# A nanobody at the surface of RecX

The target is regulatory protein RecX from Solirubrobacterales, possibly a single domain of it.

Target sequence: MRRTLGDKRVEPEIVEQVVEELLDGGYLDDARYALRFAEDRRRLDSWGSDRIERRLRALGVEGDRIAAAVAEQNSDDERAAALELLERRFPRLPETPQERDRALGMLVRKGYGLELAYDVLRRRAGVSELD

Starting nanobody, numbered sequentially rather than by an antibody scheme: QVQLVESGGGLVQAEGSLRLSCLVSGDNIDPLLMGWYRQAPGKQREFVARIGYFGSIDYADSVRGRFTISKDNSKKTLYLQMGSLQPEDTAVYYCRLDYYDTYWGQGTQVTVSS

A model of the two together, with the target as the first chain:
Amino acid sequence: MRRTLGDKRVEPEIVEQVVEELLDGGYLDDARYALRFAEDRRRLDSWGSDRIERRLRALGVEGDRIAAAVAEQNSDDERAAALELLERRFPRLPETPQERDRALGMLVRKGYGLELAYDVLRRRAGVSELD
Amino acid sequence: QVQLVESGGGLVQAEGSLRLSCLVSGDNIDPLLMGWYRQAPGKQREFVARIGYFGSIDYADSVRGRFTISKDNSKKTLYLQMGSLQPEDTAVYYCRLDYYDTYWGQGTQVTVSS
Repeated sequence: MRRTLGDKRVEPEIVEQVVEELLDGGYLDDARYALRFAEDRRRLDSWGSDRIERRLRALGVEGDRIAAAVAEQNSDDERAAALELLERRFPRLPETPQERDRALGMLVRKGYGLELAYDVLRRRAGVSELD
Repeated sequence: QVQLVESGGGLVQAEGSLRLSCLVSGDNIDPLLMGWYRQAPGKQREFVARIGYFGSIDYADSVRGRFTISKDNSKKTLYLQMGSLQPEDTAVYYCRLDYYDTYWGQGTQVTVSS
């Protein structure tokens, strides 16, 4: 018997059939699905790894499949993507705390980790000191 | 899992002071934007104050000059120092944290008597 999702007190053949339908409909190639999902979200929506990971987890994708999908983009490429997004959304350099907080929030909401987003903002500003 | 726990509410006389605290717990969360909201009985929840990662601060006009928001990143704690309290400040005060999602605490009651 394959894994049962609702091993509850219902008729066994009904539970088995429901489990098989769920497995057939969504489980067979989570690895390929995760890779395509991550690639599409990066290309079409400029998502960072944190948002990709959380969405895949919410969709029920297994953790090692998620890790592999996120790892397809190395950290330098992710930093370049975050910088490109920042320059597109904020063509003028954010200088005031209010502007910098808006820019940081945008990057984090897109799924770029806080440390990466902060580093991207620092590099764009020429390594300006931040308090 | 992110959790926000407010404390420091209570009963205080008009013109008195209170300090609210909000402890943030959860793995790998550095607060991006944090704030306080409040809800009086029968009214909608309203903005009170917020503080950003780079130190941007905003206050509602009704509390500007009387309340001070601050945070201690080492303790993962957000504060609201409330002074010159008036009966109109009576409400449940909620801590809010924004990252890519919004998180709310359960609230702490502040009651200001005449």

Every structure and binding effect described here is predicted by computation, not measured.

## Binder Leu32 and the CDR2 loop

Step 1 makes the substitution L32N in CDR1, where the leucine rests against target Leu104, Gly105 and Val108. Note on L32N: predicted binding goes down. Asparagine only grazes Val108, and its polar amide is probably a poor partner for this greasy stretch of helix. Leu32 stays.

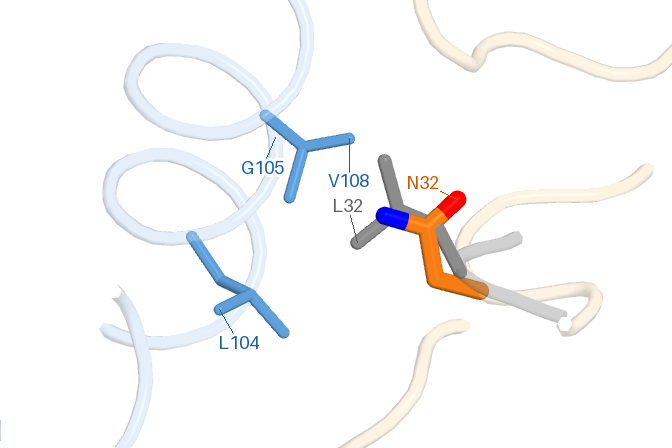
L32N beside target Leu104, Gly105 and Val108, with the old side chain gray, the new one orange and target residues blue. The close-ups each come from a single predicted structure, whose polar contacts are dashed; the text counts only contacts that most of the models share.

Step 2 combines F54Y and S56T in CDR2. Phe54 nestles among target Pro97, Arg100, Asp101, Leu104, Tyr118 and Leu121, while Ser56 touches Pro97 and Gln98 and hydrogen-bonds to Asp101. Versus the working design, this variant is probably a much weaker binder. It has no reliable pose, and this step cannot apportion the blame. Neither substitution is kept.

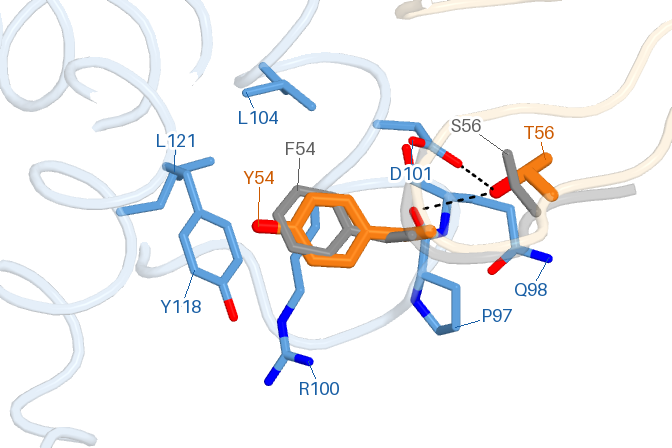
F54Y and S56T with target Pro97, Gln98, Arg100, Asp101, Leu104, Tyr118 and Leu121.

Step 3 tries S56H, replacing a serine that bonds to target Asp101 through both backbone and side chain. S56H is a predicted loss for binding. Histidine keeps the backbone bond and the contacts with Pro97 and Gln98, but the side-chain bond disappears. A small hydroxyl seems better placed to meet the carboxylate, so Ser56 remains.

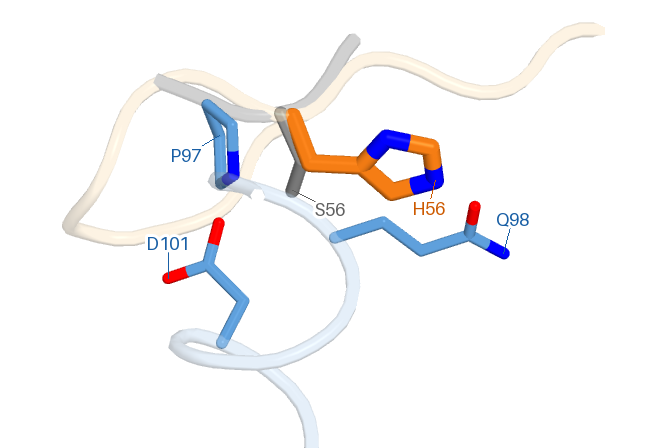
S56H with target Pro97, Gln98 and Asp101.

Step 4 introduces G52F at a CDR2 glycine that hardly reaches target Asp101. Note on G52F: modelled binding goes up. The ring lies against Asp101, plausibly filling space that glycine leaves empty. That apparently outweighs the contacts lost by binder Asp30, Tyr99 and Tyr100 with target Leu114, Val108 and Arg54, respectively. Phe52 joins the working design.

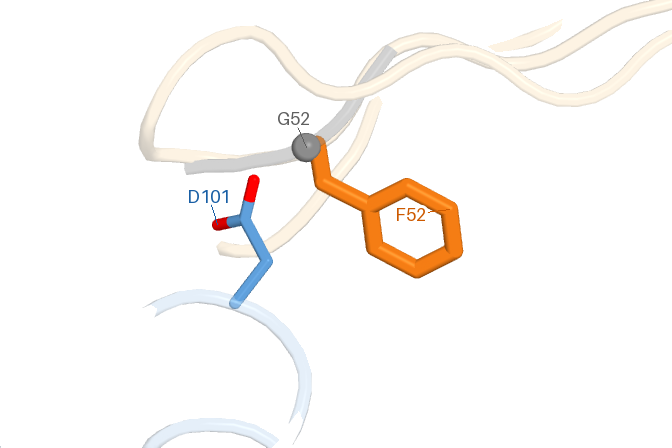
G52F with target Asp101.

Step 5 makes F54Y alone. The phenylalanine occupies the same pocket as before, now also reaching target Leu130. Versus the working design, the F54Y variant is expected to bind far more weakly. No dependable pose emerges. Tyrosine adds only a hydroxyl, which may be costly to accommodate among the pocket's nonpolar groups. Phe54 is retained.

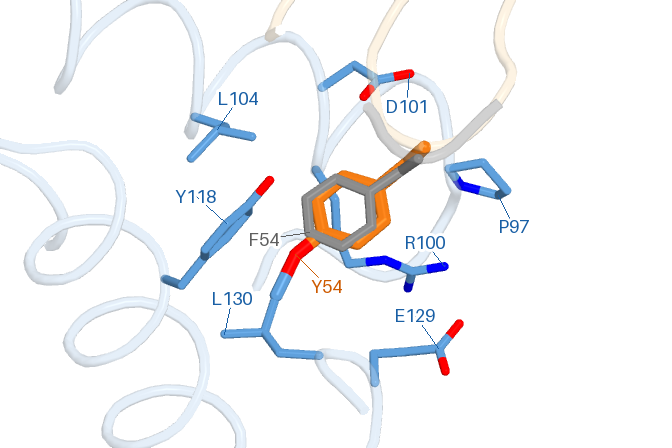
F54Y with target Pro97, Arg100, Asp101, Leu104, Tyr118 and Leu130.

## Around target Leu114 and Asp101

Step 6 pairs P31Y in CDR1 with Y53F in CDR2. Pro31 has no lasting target contact; Tyr53 leans on target Leu104, Leu114 and Tyr118 and bonds to Asp101 through its backbone. The pair is a computed gain for binding, and both are carried forward.

Phe53 preserves the tyrosine's contacts, and Tyr31 brushes Leu114. Binder Asp30 regains Leu114, while Tyr99 regains Val108 and bonds to the Leu114 backbone; Phe54 lets go of Leu130. Better seating around Leu114 may explain the gain, but neither substitution can be credited separately.

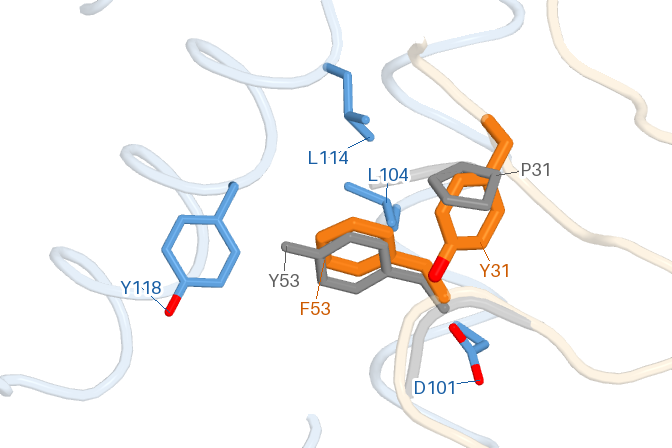
P31Y and Y53F with target Asp101, Leu104, Leu114 and Tyr118.

Step 7 tests G55V, where the glycine's backbone hydrogen-bonds to target Asp101. Note on G55V: predicted binding drops sharply. The variant cannot be placed with confidence. Glycine permits backbone angles that other residues resist, and this turn may need them, or may simply lack room for a side chain. Gly55 stays.

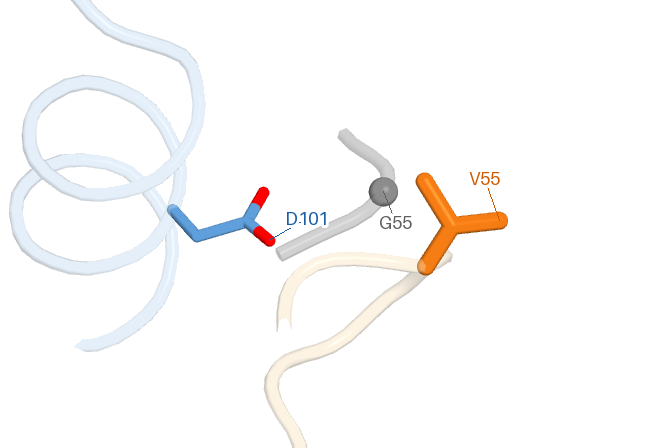
G55V with target Asp101.

Step 8 combines F53M with Y100W in CDR3. Phe53 covers target Leu104, Leu114 and Tyr118. Tyr100 now touches target Asp50, Arg54 and Val108, hydrogen-bonding to Asp50 and the Val108 backbone. Versus the working design, this variant is probably the weaker binder by a wide margin. Its pose is uncertain. Losing either the flat ring at 53 or the hydroxyl at 100 could be responsible, and both substitutions are dropped.

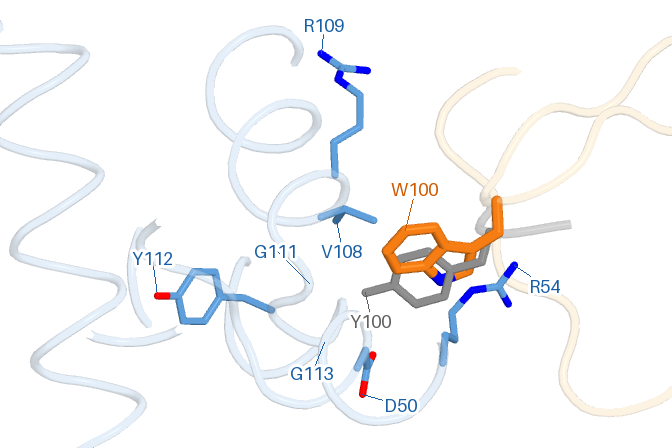
Y100W with target Asp50, Arg54, Val108 and Arg109.

Step 9 makes Y31F, at a tyrosine that only skims target Leu114. Y31F is a large predicted loss for binding. Phe31 holds no steady contact, and binder Gly55 loses its backbone bond to target Asp101. The contacts do not explain why removing this peripheral hydroxyl costs so much. Tyr31 remains.

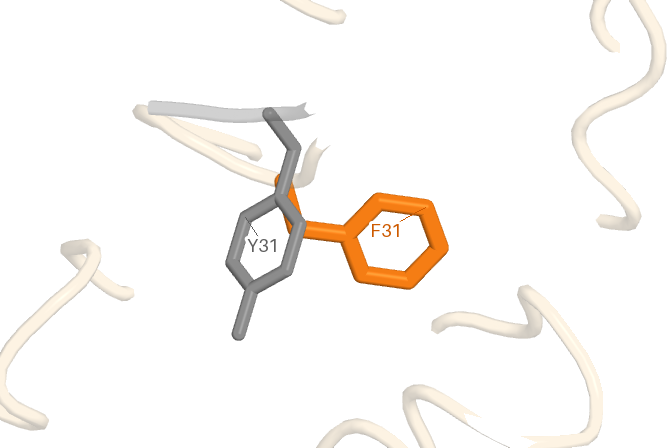
Y31F, with no target residue near enough to draw.

Step 10 joins F53L and S56T. Phe53 lies across target Leu104, Leu114 and Tyr118, and Ser56 touches Gln98 and bonds to Asp101. Note on this pair: expected binding falls steeply. No trustworthy pose results. Leucine may cover the patch less well than a ring, or threonine's methyl may crowd the turn, but neither is tested alone. The working design is unchanged.

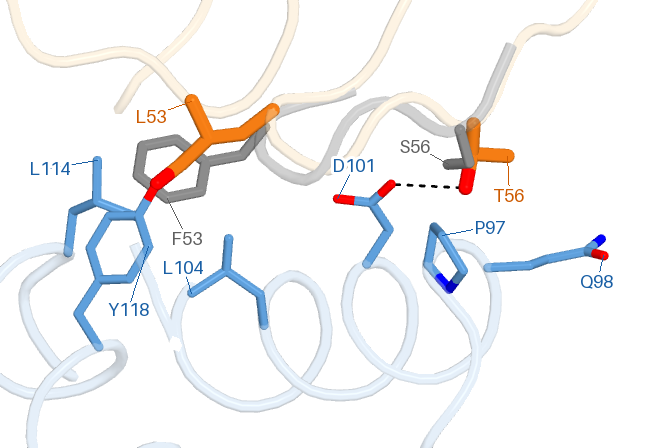
F53L and S56T with target Pro97, Gln98, Asp101, Leu104, Leu114 and Tyr118.

## CDR3 and the CDR2 turn

Step 11 combines F54Y with Y99M. Phe54 fills its pocket, while Tyr99 in CDR3 touches target Val108 and Leu114 and bonds to the Leu114 backbone. Versus the working design, this variant is probably a far weaker binder, and it is set aside.

Here Tyr54 keeps the pocket contacts and adds Pro97, so tyrosine can fit, though perhaps at a price for burying its hydroxyl. Met99 makes no persistent contact, and binder Tyr100 loses its bond to target Asp50. Since F54Y also fares badly alone, the cost of Y99M is unresolved.

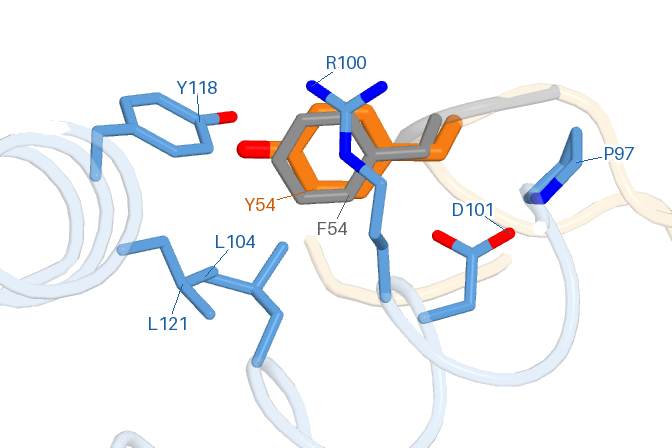
F54Y with target Pro97, Arg100, Asp101, Leu104, Tyr118 and Leu121.

Step 12 tries G55L, replacing the glycine whose backbone bonds to target Asp101. G55L is a major computed loss for binding. As with valine, no convincing pose appears. Leucine branches farther from the backbone, so the likely trouble is broader than valine's particular shape: this turn seems to disfavor side-chain bulk. Gly55 is kept.

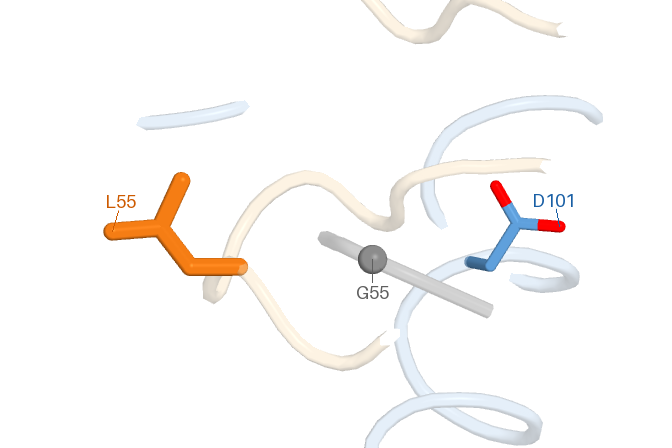
G55L with target Asp101.

Step 13 pairs D58E with Y100R. Asp58 in CDR2 has no regular target contact, while Tyr100 engages target Asp50, Arg54 and Val108. Note on this pair: predicted binding stays about the same. Glu58 is equally detached, and Arg100 trades the tyrosine's contacts for a salt bridge to Asp50. The charge pairing may offset what is lost, but neither substitution is adopted.

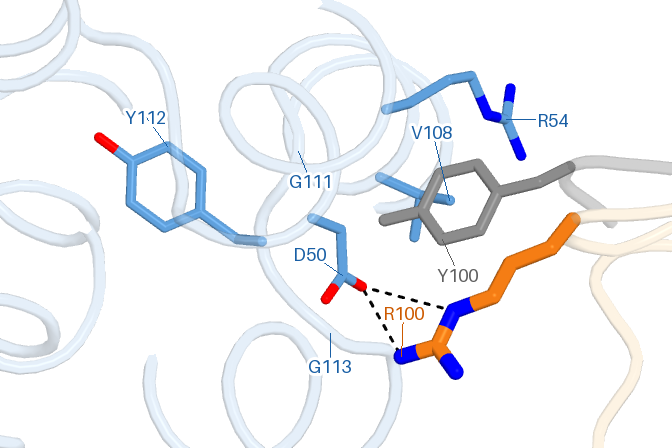
Y100R with target Asp50, Arg54 and Val108.

Step 14 makes F54S, removing the ring held by target Arg100, Asp101, Leu104, Tyr118 and Leu121. Versus the working design, the F54S variant is expected to bind much more weakly. It lacks a reliable pose. Serine presumably leaves the pocket largely empty and, like tyrosine, offers a hydroxyl where hydrocarbon is preferred. Phe54 stays.

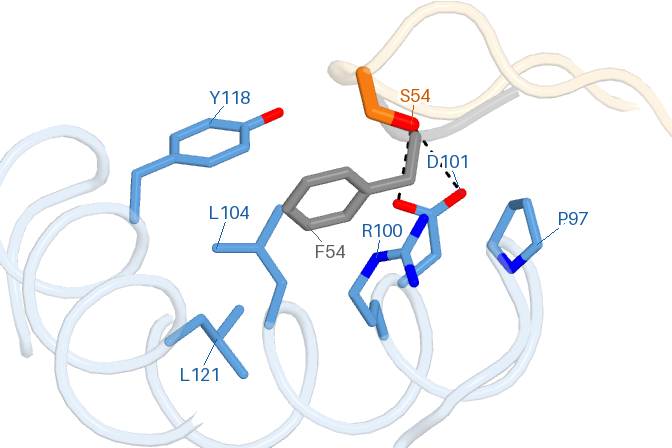
F54S with target Pro97, Arg100, Asp101, Leu104, Tyr118 and Leu121.

## The CDR1 side of the interface

Step 15 introduces L33S, at a leucine with no sustained target contact. L33S is a predicted gain for binding. Serine makes no steady contact either, so the contacts offer no explanation, although an indirect effect on loop shape is possible. Ser33 enters the working design.

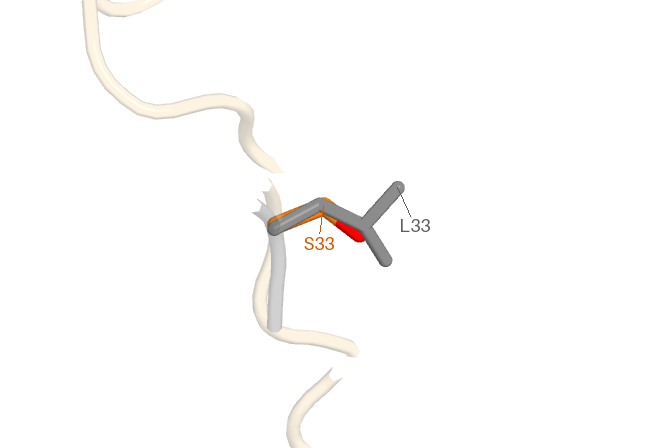
L33S, with no target residue close enough to be shown.

Step 16 tests L32H, where the leucine still lies against target Leu104, Gly105 and Val108. Note on L32H: modelled binding goes down substantially. The variant cannot be positioned reliably. Histidine, like asparagine, brings polar atoms to a surface that apparently prefers an aliphatic partner. Leu32 is retained.

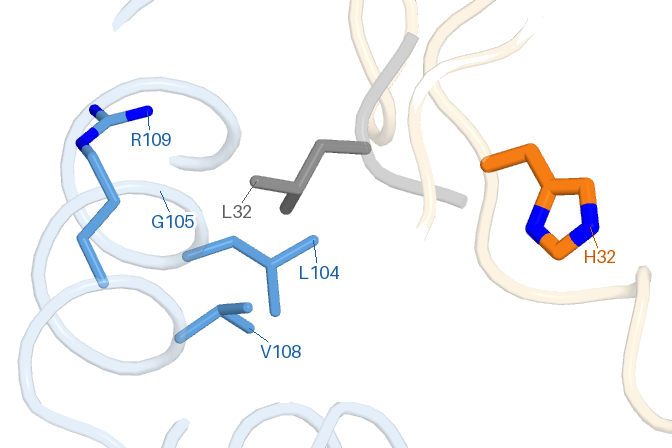
L32H, laid onto the earlier design's pose, with target Leu104, Gly105, Val108 and Arg109.

## What RecX wants from a binder

The best design comes from step 15 and carries P31Y, L33S, G52F and Y53F. It is predicted to bind far better than the starting nanobody, with a confidently modelled interface.

Final sequence: QVQLVESGGGLVQAEGSLRLSCLVSGDNIDYLSMGWYRQAPGKQREFVARIFFFGSIDYADSVRGRFTISKDNSKKTLYLQMGSLQPEDTAVYYCRLDYYDTYWGQGTQVTVSS

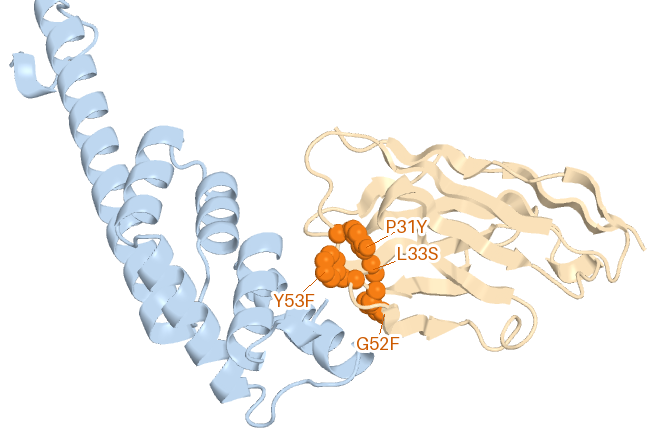
The whole final complex, with the target pale blue, the binder pale orange and side chains that differ from the start as orange spheres.

The predictions favor nonpolar cover around target Leu104: binder Leu32 toward Gly105 and Val108, an aromatic ring at 53 over Leu114 and Tyr118, and phenylalanine at 54 in the pocket reaching Leu121. Target Asp101 is the polar anchor, bonded by the backbone of binder residues 53 to 56 and by the Ser56 hydroxyl, with Phe52 alongside.

In CDR3, Tyr99 and Tyr100 combine ring contacts with hydrogen bonds, and binder Asp101 forms a salt bridge to target Arg54. Arginine at 100 appears tolerable, at least alongside Glu58. The predictions also favor Tyr31 over phenylalanine and Ser33 over leucine, for reasons the contacts leave unclear.

They argue against polar residues at 32, tyrosine or serine at 54, bulk at 55 and histidine at 56. Methionine or leucine at 53, threonine at 56, methionine at 99 and tryptophan at 100 are suspect, but each appears only in a double substitution.